# Swapping side chains on a minibinder for a Mesorhizobium LprI-like protein

The starting design is a 75-residue minibinder set against a lysozyme inhibitor LprI-like N-terminal domain-containing protein from an unclassified Mesorhizobium. All structures and binding effects here are computed, not measured.

Target sequence: MRLLFVSASLAVMAAASTAQAQECDRNDDSQQMMNICAGEDYQAADAKLNQAYKDLIGRNDDKGRKLLQVAQRAWIAFRDTECAYTTTDSEGGSIHPMEVSQCLTELTDQRIKQLTAGANCREGDASCASPDEDGDLNNELQ

Starting design: SVEAVRRELLGNPPGPQGNKYMDENGEPTPEAREYLAEQVAAGVITEEDEAELYAKLRRQYEKWAAYREKNRERR

Modelled complex:
Amino acid sequence: MRLLFVSASLAVMAAASTAQAQECDRNDDSQQMMNICAGEDYQAADAKLNQAYKDLIGRNDDKGRKLLQVAQRAWIAFRDTECAYTTTDSEGGSIHPMEVSQCLTELTDQRIKQLTAGANCREGDASCASPDEDGDLNNELQ
Amino acid sequence: SVEAVRRELLGNPPGPQGNKYMDENGEPTPEAREYLAEQVAAGVITEEDEAELYAKLRRQYEKWAAYREKNRERR
């Protein structure tokens, strides 16, 4: 007699893994939906950042690529820790996921401007590295 | 314990009809006022903590309302 066990655990696994992701509905005023919508806004900003970074990386020689890679990793660490810090006031509250996503989006939008402005900078102009290319401080604080 | 009070007060989502601790205009309900007063009397939170928790409750409503408005403008 061959004992072939296909256990009932497959049915439990299927039920646990079928949770449906909700899409952003901006007409739904629930905080749960606003958390979802803010998360989608961040995902869109992150996608734009990845494209801007990819474009700028491609414009650099080997040294420039390595320097930009190091700078971007440091910026990611800054983004994550800054948003963890500035949202401590809402920890434990229902709005916290929305506030984290909004913070991440704001910093990501600023970084996109920095990477894009660097790509547009005219050759030989030392003033191209002005503070305005680092983004608006109000955006980081808002 | 201050953390437990914060979670109880702020864990309910804002919304157009309010919730247990916040009315439809973002004002503290009688239930919120009673709950926080009880926590002060029991020594779980200070009066300074109570004032800060009221401010956090108002800010939670204001953030919800601002995002609601942003969604309606749809930029």
């Amino acid at each position: 007699m061959r004992l072939l066990f296909v256990s009932a655990s497959l049915a439990v696994m299927a039920a646990a893994s079928t949770a449906q992701a909700q899409e952003c509905d901006r007409n739904d005023d629930s905080q749960q939906m606003m958390n979802i919508c803010a998360g989608e806004d961040y995902q869109a900003a992150d996608a734009k950042l990845n494209q801007a970074y990819k474009d700028l990386i491609g414009r650099n020689d080997d040294k420039g690529r390595k320097l930009l890679q190091v700078a971007q990793r440091a910026w990611i660490a800054f983004r994550d820790t800054e948003c963890a810090y500035t949202t401590t006031d809402s920890e434990g509250g229902s709005i916290h996921p929305m506030e984290v996503s909004q913070c991440l989006t704001e910093l990501t939008d600023q970084r996109i401007k920095q990477l894009t402005a660097g790509a547009n900078c005219r050759e030989g102009d030392a003033s191209c590295a002005s503070p305005d290319e680092d983004g608006d401080l109000n955006n980081e604080l808002q | 314990s201050v953390e437990a009070v914060r979670r109880e007060l702020l864990g309910n989502p804002p919304g157009p009809q309010g919730n247990k601790y916040m009315d439809e205009n973002g004002e503290p309900t009688p239930e919120a006022r009673e709950y926080l007063a009880e926590q002060v009397a029991a020594g779980v939170i200070t009066e300074e903590d109570e004032a800060e928790l009221y401010a956090k409750l108002r800010r939670q409503y204001e953030k919800w309302a601002a995002y609601r408005e942003k969604n309606r403008e749809r930029r």

The binder's third helix lies across the target, with K56, R59 and K63 facing the target's acidic D89 and E99, and W64 and Y67 resting on its M34. The binder's first helix meets the target's loop at G92 and S94, and the binder loop that follows passes target D29, Q31 and I95.

Each mutant is compared with the working design, the best so far.

## R6->I

Does the R6->I mutant bind the target less well than the starting design?

Prediction: No, it binds better. In the first helix, R6 only grazes target T88 and E91. Isoleucine settles against target G92, a contact binder R7 gives up. A compact hydrophobic group probably suits the exposed backbone of a glycine. This mutant becomes the working design.

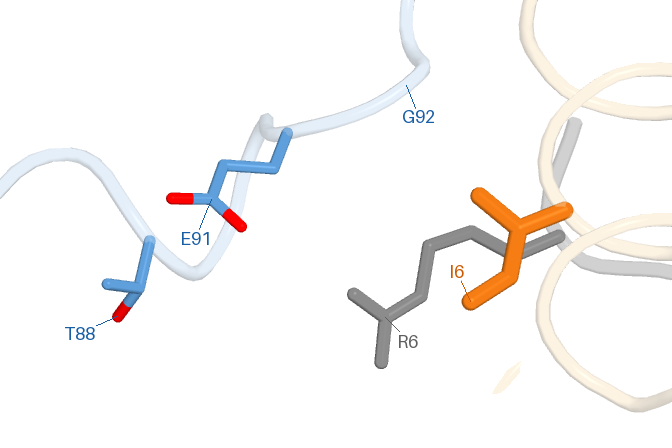
R6->I beside target T88, E91 and G92, with the old side chain gray, the new one orange and target residues blue. Throughout, dashed lines are the polar contacts of just the one model drawn; only those that persist from model to model count as bonds in the text.

## P14->L

What impact does P14->L have on binding strength?

Prediction: Binding strength increases. The loop proline rests on target I95, whereas leucine forms a backbone-to-backbone hydrogen bond with target Q31. Proline has no backbone NH, so the gain may come from freeing the main chain. Binder R75 also engages target R26 and D29, while P13 leaves target Q31 and R72 leaves target D29. The working design now carries R6->I + P14->L.

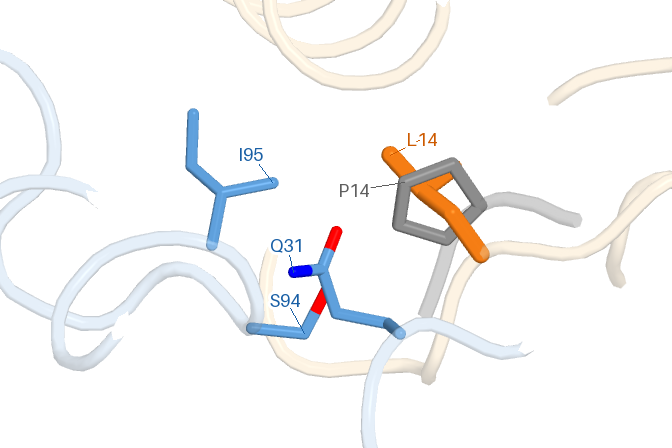
P14->L with target Q31, S94 and I95.

## K56->V

Does K56->V leave binding intact?

Prediction: No, it impairs binding severely. From the third helix, K56 makes a salt bridge with target D89 and a hydrogen bond to its backbone. Short, uncharged valine can offer neither and hardly reaches D89, which likely explains the loss. K56 stays.

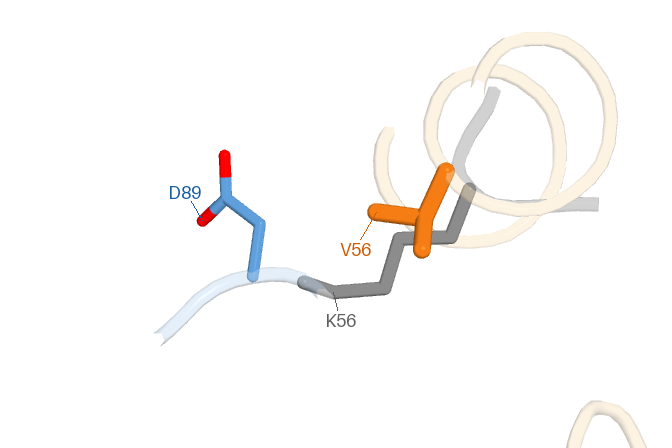
K56->V with target D89.

## L10->Y

How should L10->Y rank against the working design in binding?

Prediction: Far below it. Both residues at this first-helix position share a backbone hydrogen bond with target S94. Elsewhere, the salt bridge to target D29 passes from binder R68 to R72. These contacts do not account for so large a drop. L10 is kept.

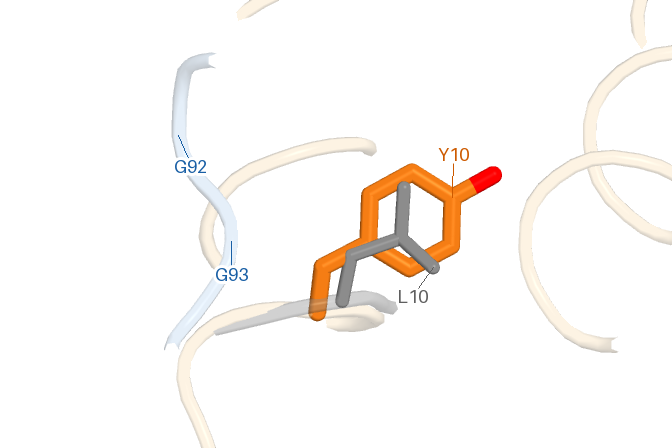
L10->Y near target G92 and G93.

## R68->K

Is the R68->K mutant the better binder?

Prediction: No, the two are comparable. Like arginine, lysine lies against target D29 and M34 from the third helix, but it misses the salt bridge to D29. That bridge therefore seems dispensable when a long, positive side chain remains. The working design keeps R68.

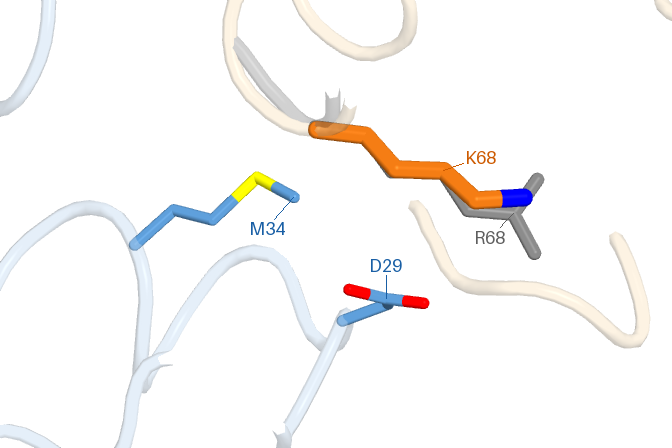
R68->K with target D29 and M34.

## K63->Y

Is K63->Y a gain, a loss or neutral for binding?

Prediction: A large loss. Midway along the third helix, K63 touches target I95 and forms a salt bridge with E99. Tyrosine extends the packing to target M98 and Q102 and hydrogen-bonds to Q102, but gives up the charge pair. Binder R75 also loses its bonds to target R26 and D29. The added surface apparently cannot replace these interactions, and the swap is dropped.

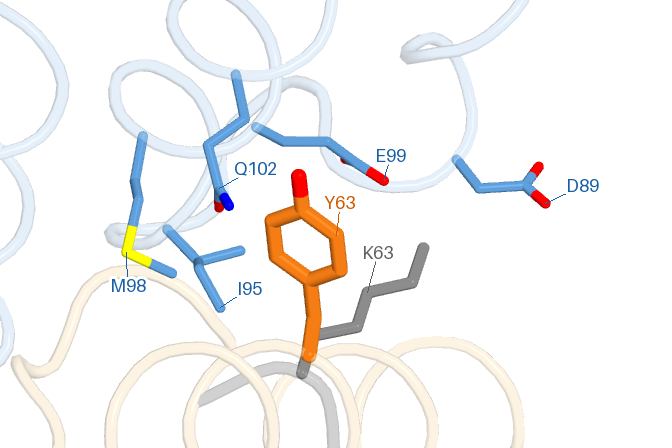
K63->Y among target D89, I95, M98, E99 and Q102.

## P13->A

Does the P13->A mutant bind less well than the working design?

Prediction: Yes, much less well. This loop proline leans on target Q32, while alanine finds no lasting contact. Binder N12, P16 and K63 also let go of target S94, D29 and I95, respectively. Proline's rigid ring may hold the loop in shape, a role that new bonds from binder Y67 and R72 do not appear to offset. P13 remains.

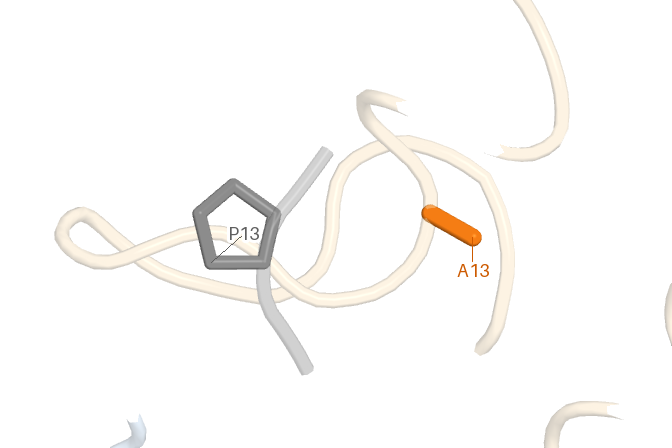
P13->A with the old binder laid onto the new pose and no target residue close enough to draw.

## N71->Q

How does N71->Q affect binding strength?

Prediction: Binding strength is essentially unaffected. Late in the third helix, N71 rests against target R26 and hydrogen-bonds to it. Glutamine keeps that bond, although both it and binder R74 lose their packing there. Retaining the amide seems sufficient. The working design is unchanged.

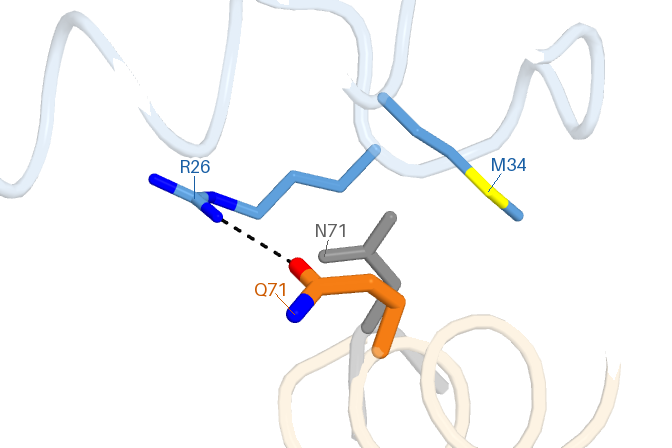
N71->Q with target R26 and M34.

## N71->L

Does binding survive N71->L intact?

Prediction: No, it weakens. Leucine cannot hydrogen-bond through its side chain and only brushes target R26 and M34. Binder R72 gains a salt bridge to target D29, but this apparently does not make up for the missing amide. The swap is set aside.

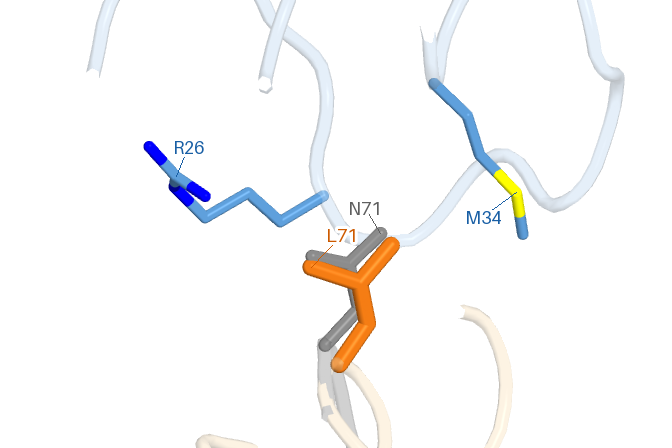
N71->L with target R26 and M34.

## N71->Y

Where does N71->Y rank relative to the working design?

Prediction: Far below it. The ring spreads over target R26, M34 and C37, but the hydrogen bond to R26 disappears. Binder Y67 loses its bond to the backbone of target A38, and R75 its salt bridge to target D29. The bulk may disturb these neighbours. N71 stays.

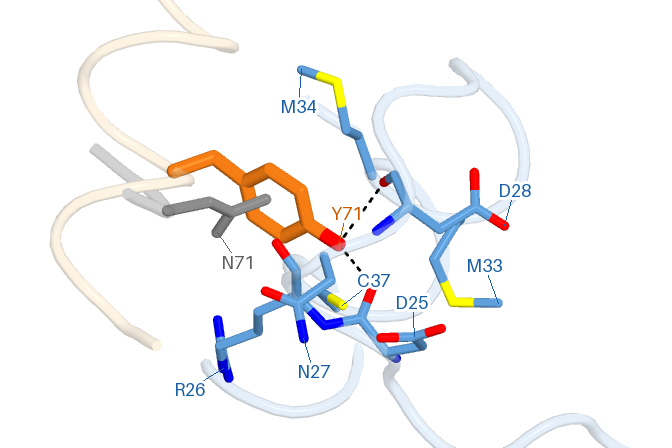
N71->Y amid target residues including R26, M34 and C37.

## Y67->W

Does Y67->W make a better binder?

Prediction: No, a worse one. From the third helix, Y67 nestles among target M34, C37, A38, M98 and Q102 and hydrogen-bonds to the A38 backbone. Tryptophan retains only M34, M98 and Q102, and binder N71 and R74 come away from target R26. The pocket seems to prefer tyrosine's smaller ring and its hydroxyl, so Y67 is retained.

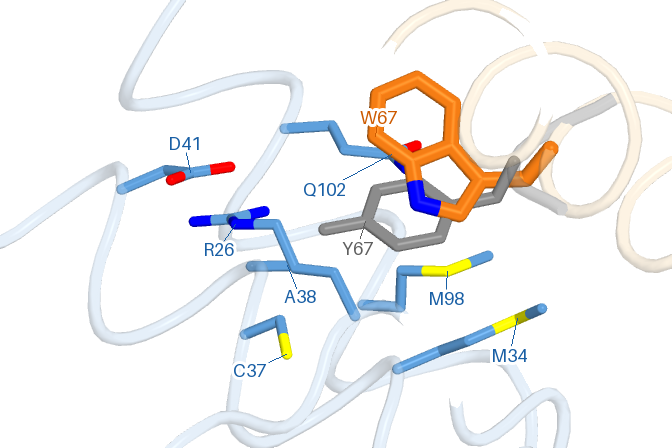
Y67->W with target residues including M34, C37, A38, M98 and Q102.

## K56->L

Should K56->L be labelled gain, loss or neutral?

Prediction: Loss. Like valine, leucine scarcely meets target D89 and forfeits lysine's salt bridge and hydrogen bond, again suggesting a need for positive charge. The drop is smaller, perhaps because binder Y67 gains a hydrogen bond to target D41 and R72 a salt bridge to target D29. K56 is kept.

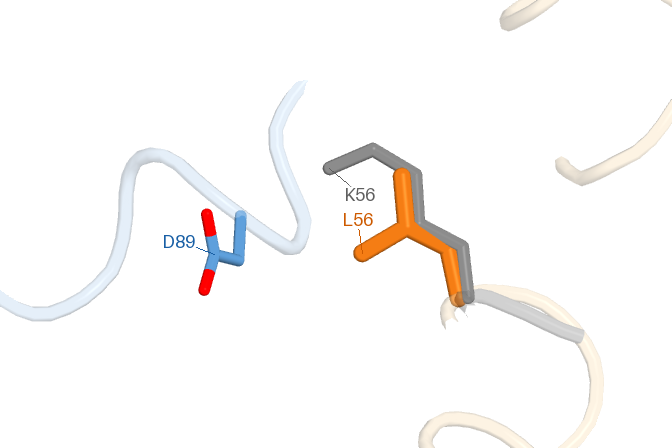
K56->L with target D89.

## K63->R

Does the K63->R mutant bind less well than the working design?

Prediction: No, about as well. Arginine preserves the contact with target I95 and the salt bridge to E99, and adds a bridge to target D89 without clear benefit. Set beside the tyrosine mutant, this suggests that a long, positive side chain is what matters. The working design keeps K63.

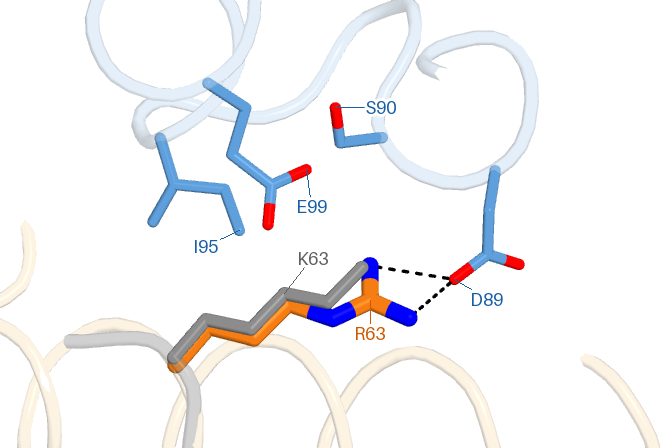
K63->R with target D89, S90, I95 and E99.

## N71->D

What does N71->D do to binding strength?

Prediction: Binding strength decreases. Aspartate replaces the hydrogen bond and packing at target R26 with a salt bridge, while binder Y67 loses its bond to the target's A38 backbone. A charge pair can be costly to strip of water, which may be why a neutral amide fares better. N71 remains.

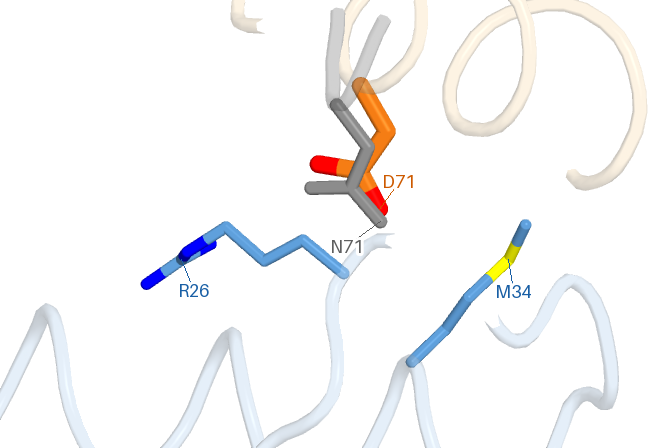
N71->D with target R26 and M34.

## N12->F

Does N12->F leave binding intact?

Prediction: Yes, essentially untouched. This loop position hydrogen-bonds to target S94 through its own backbone, and phenylalanine does the same. The side chain appears to contribute little. The swap is not carried forward.

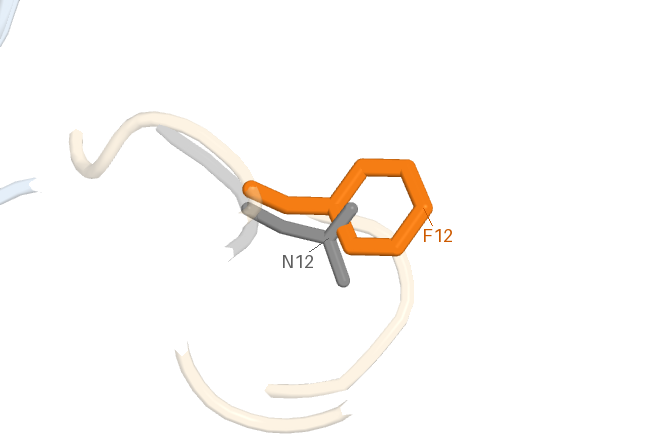
N12->F, with no target residue close enough to draw.

## W64->L

How should W64->L rank against the working design?

Prediction: Far below it. In the third helix, W64 covers target M34 and hydrogen-bonds to the D29 backbone. Leucine touches target Q31, M34, I95 and M98 but lacks the indole NH. Binder R68 trades its D29 salt bridge for a bond to that backbone, and L14 loses its bond to target Q31. Broader hydrophobic contact apparently cannot replace tryptophan's shape and donor. W64 stays.

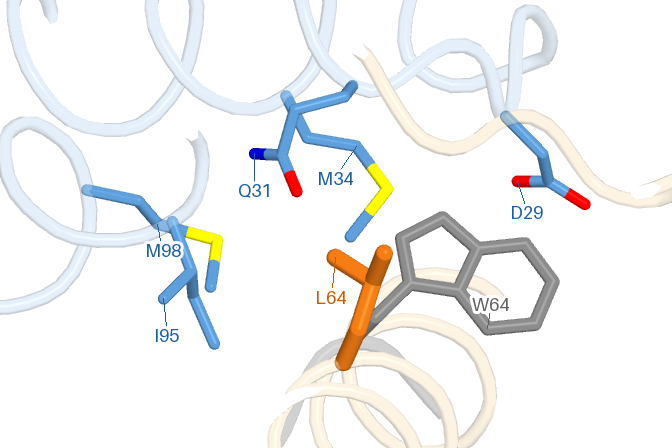
W64->L among target D29, Q31, M34, I95 and M98.

## The resulting design

The best design overall is R6->I + P14->L. It is predicted to bind far better than the start, with a confidently modelled interface.

Final sequence: SVEAVIRELLGNPLGPQGNKYMDENGEPTPEAREYLAEQVAAGVITEEDEAELYAKLRRQYEKWAAYREKNRERR

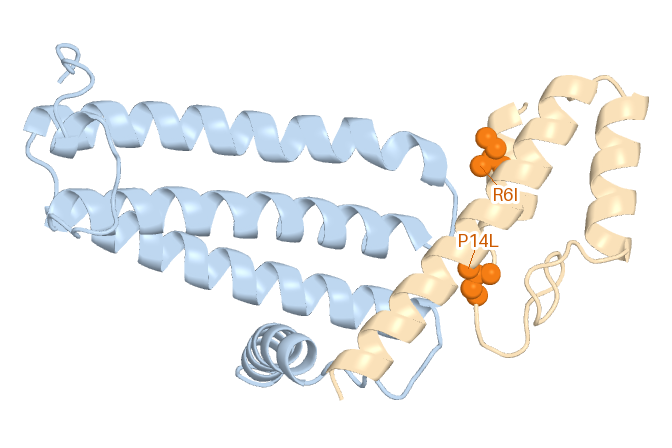
The final complex, with the target pale blue, the binder pale orange and the side chains of R6->I + P14->L as orange spheres.

## What this target wants

The predictions favor a third helix that combines charge with well-fitted aromatics. Binder position 56 wants lysine facing target D89, and position 63 lysine or arginine facing target E99. Binder W64 and Y67 each pair packing on target M34 with a hydrogen bond to the target's backbone. Position 71 suits a neutral amide beside target R26, and position 68 accepts arginine or lysine.

Earlier in the binder, the models favor isoleucine at 6, leucine at 10 and 14, and proline at 13, while position 12 tolerates phenylalanine.

They argue against hydrophobic replacements for binder K56, tyrosine at 10 or 63, alanine at 13, leucine at 64, tryptophan at 67, and leucine, tyrosine or aspartate at 71. Along the third helix, touching more of the target is not predicted to pay when it costs a well-placed polar interaction.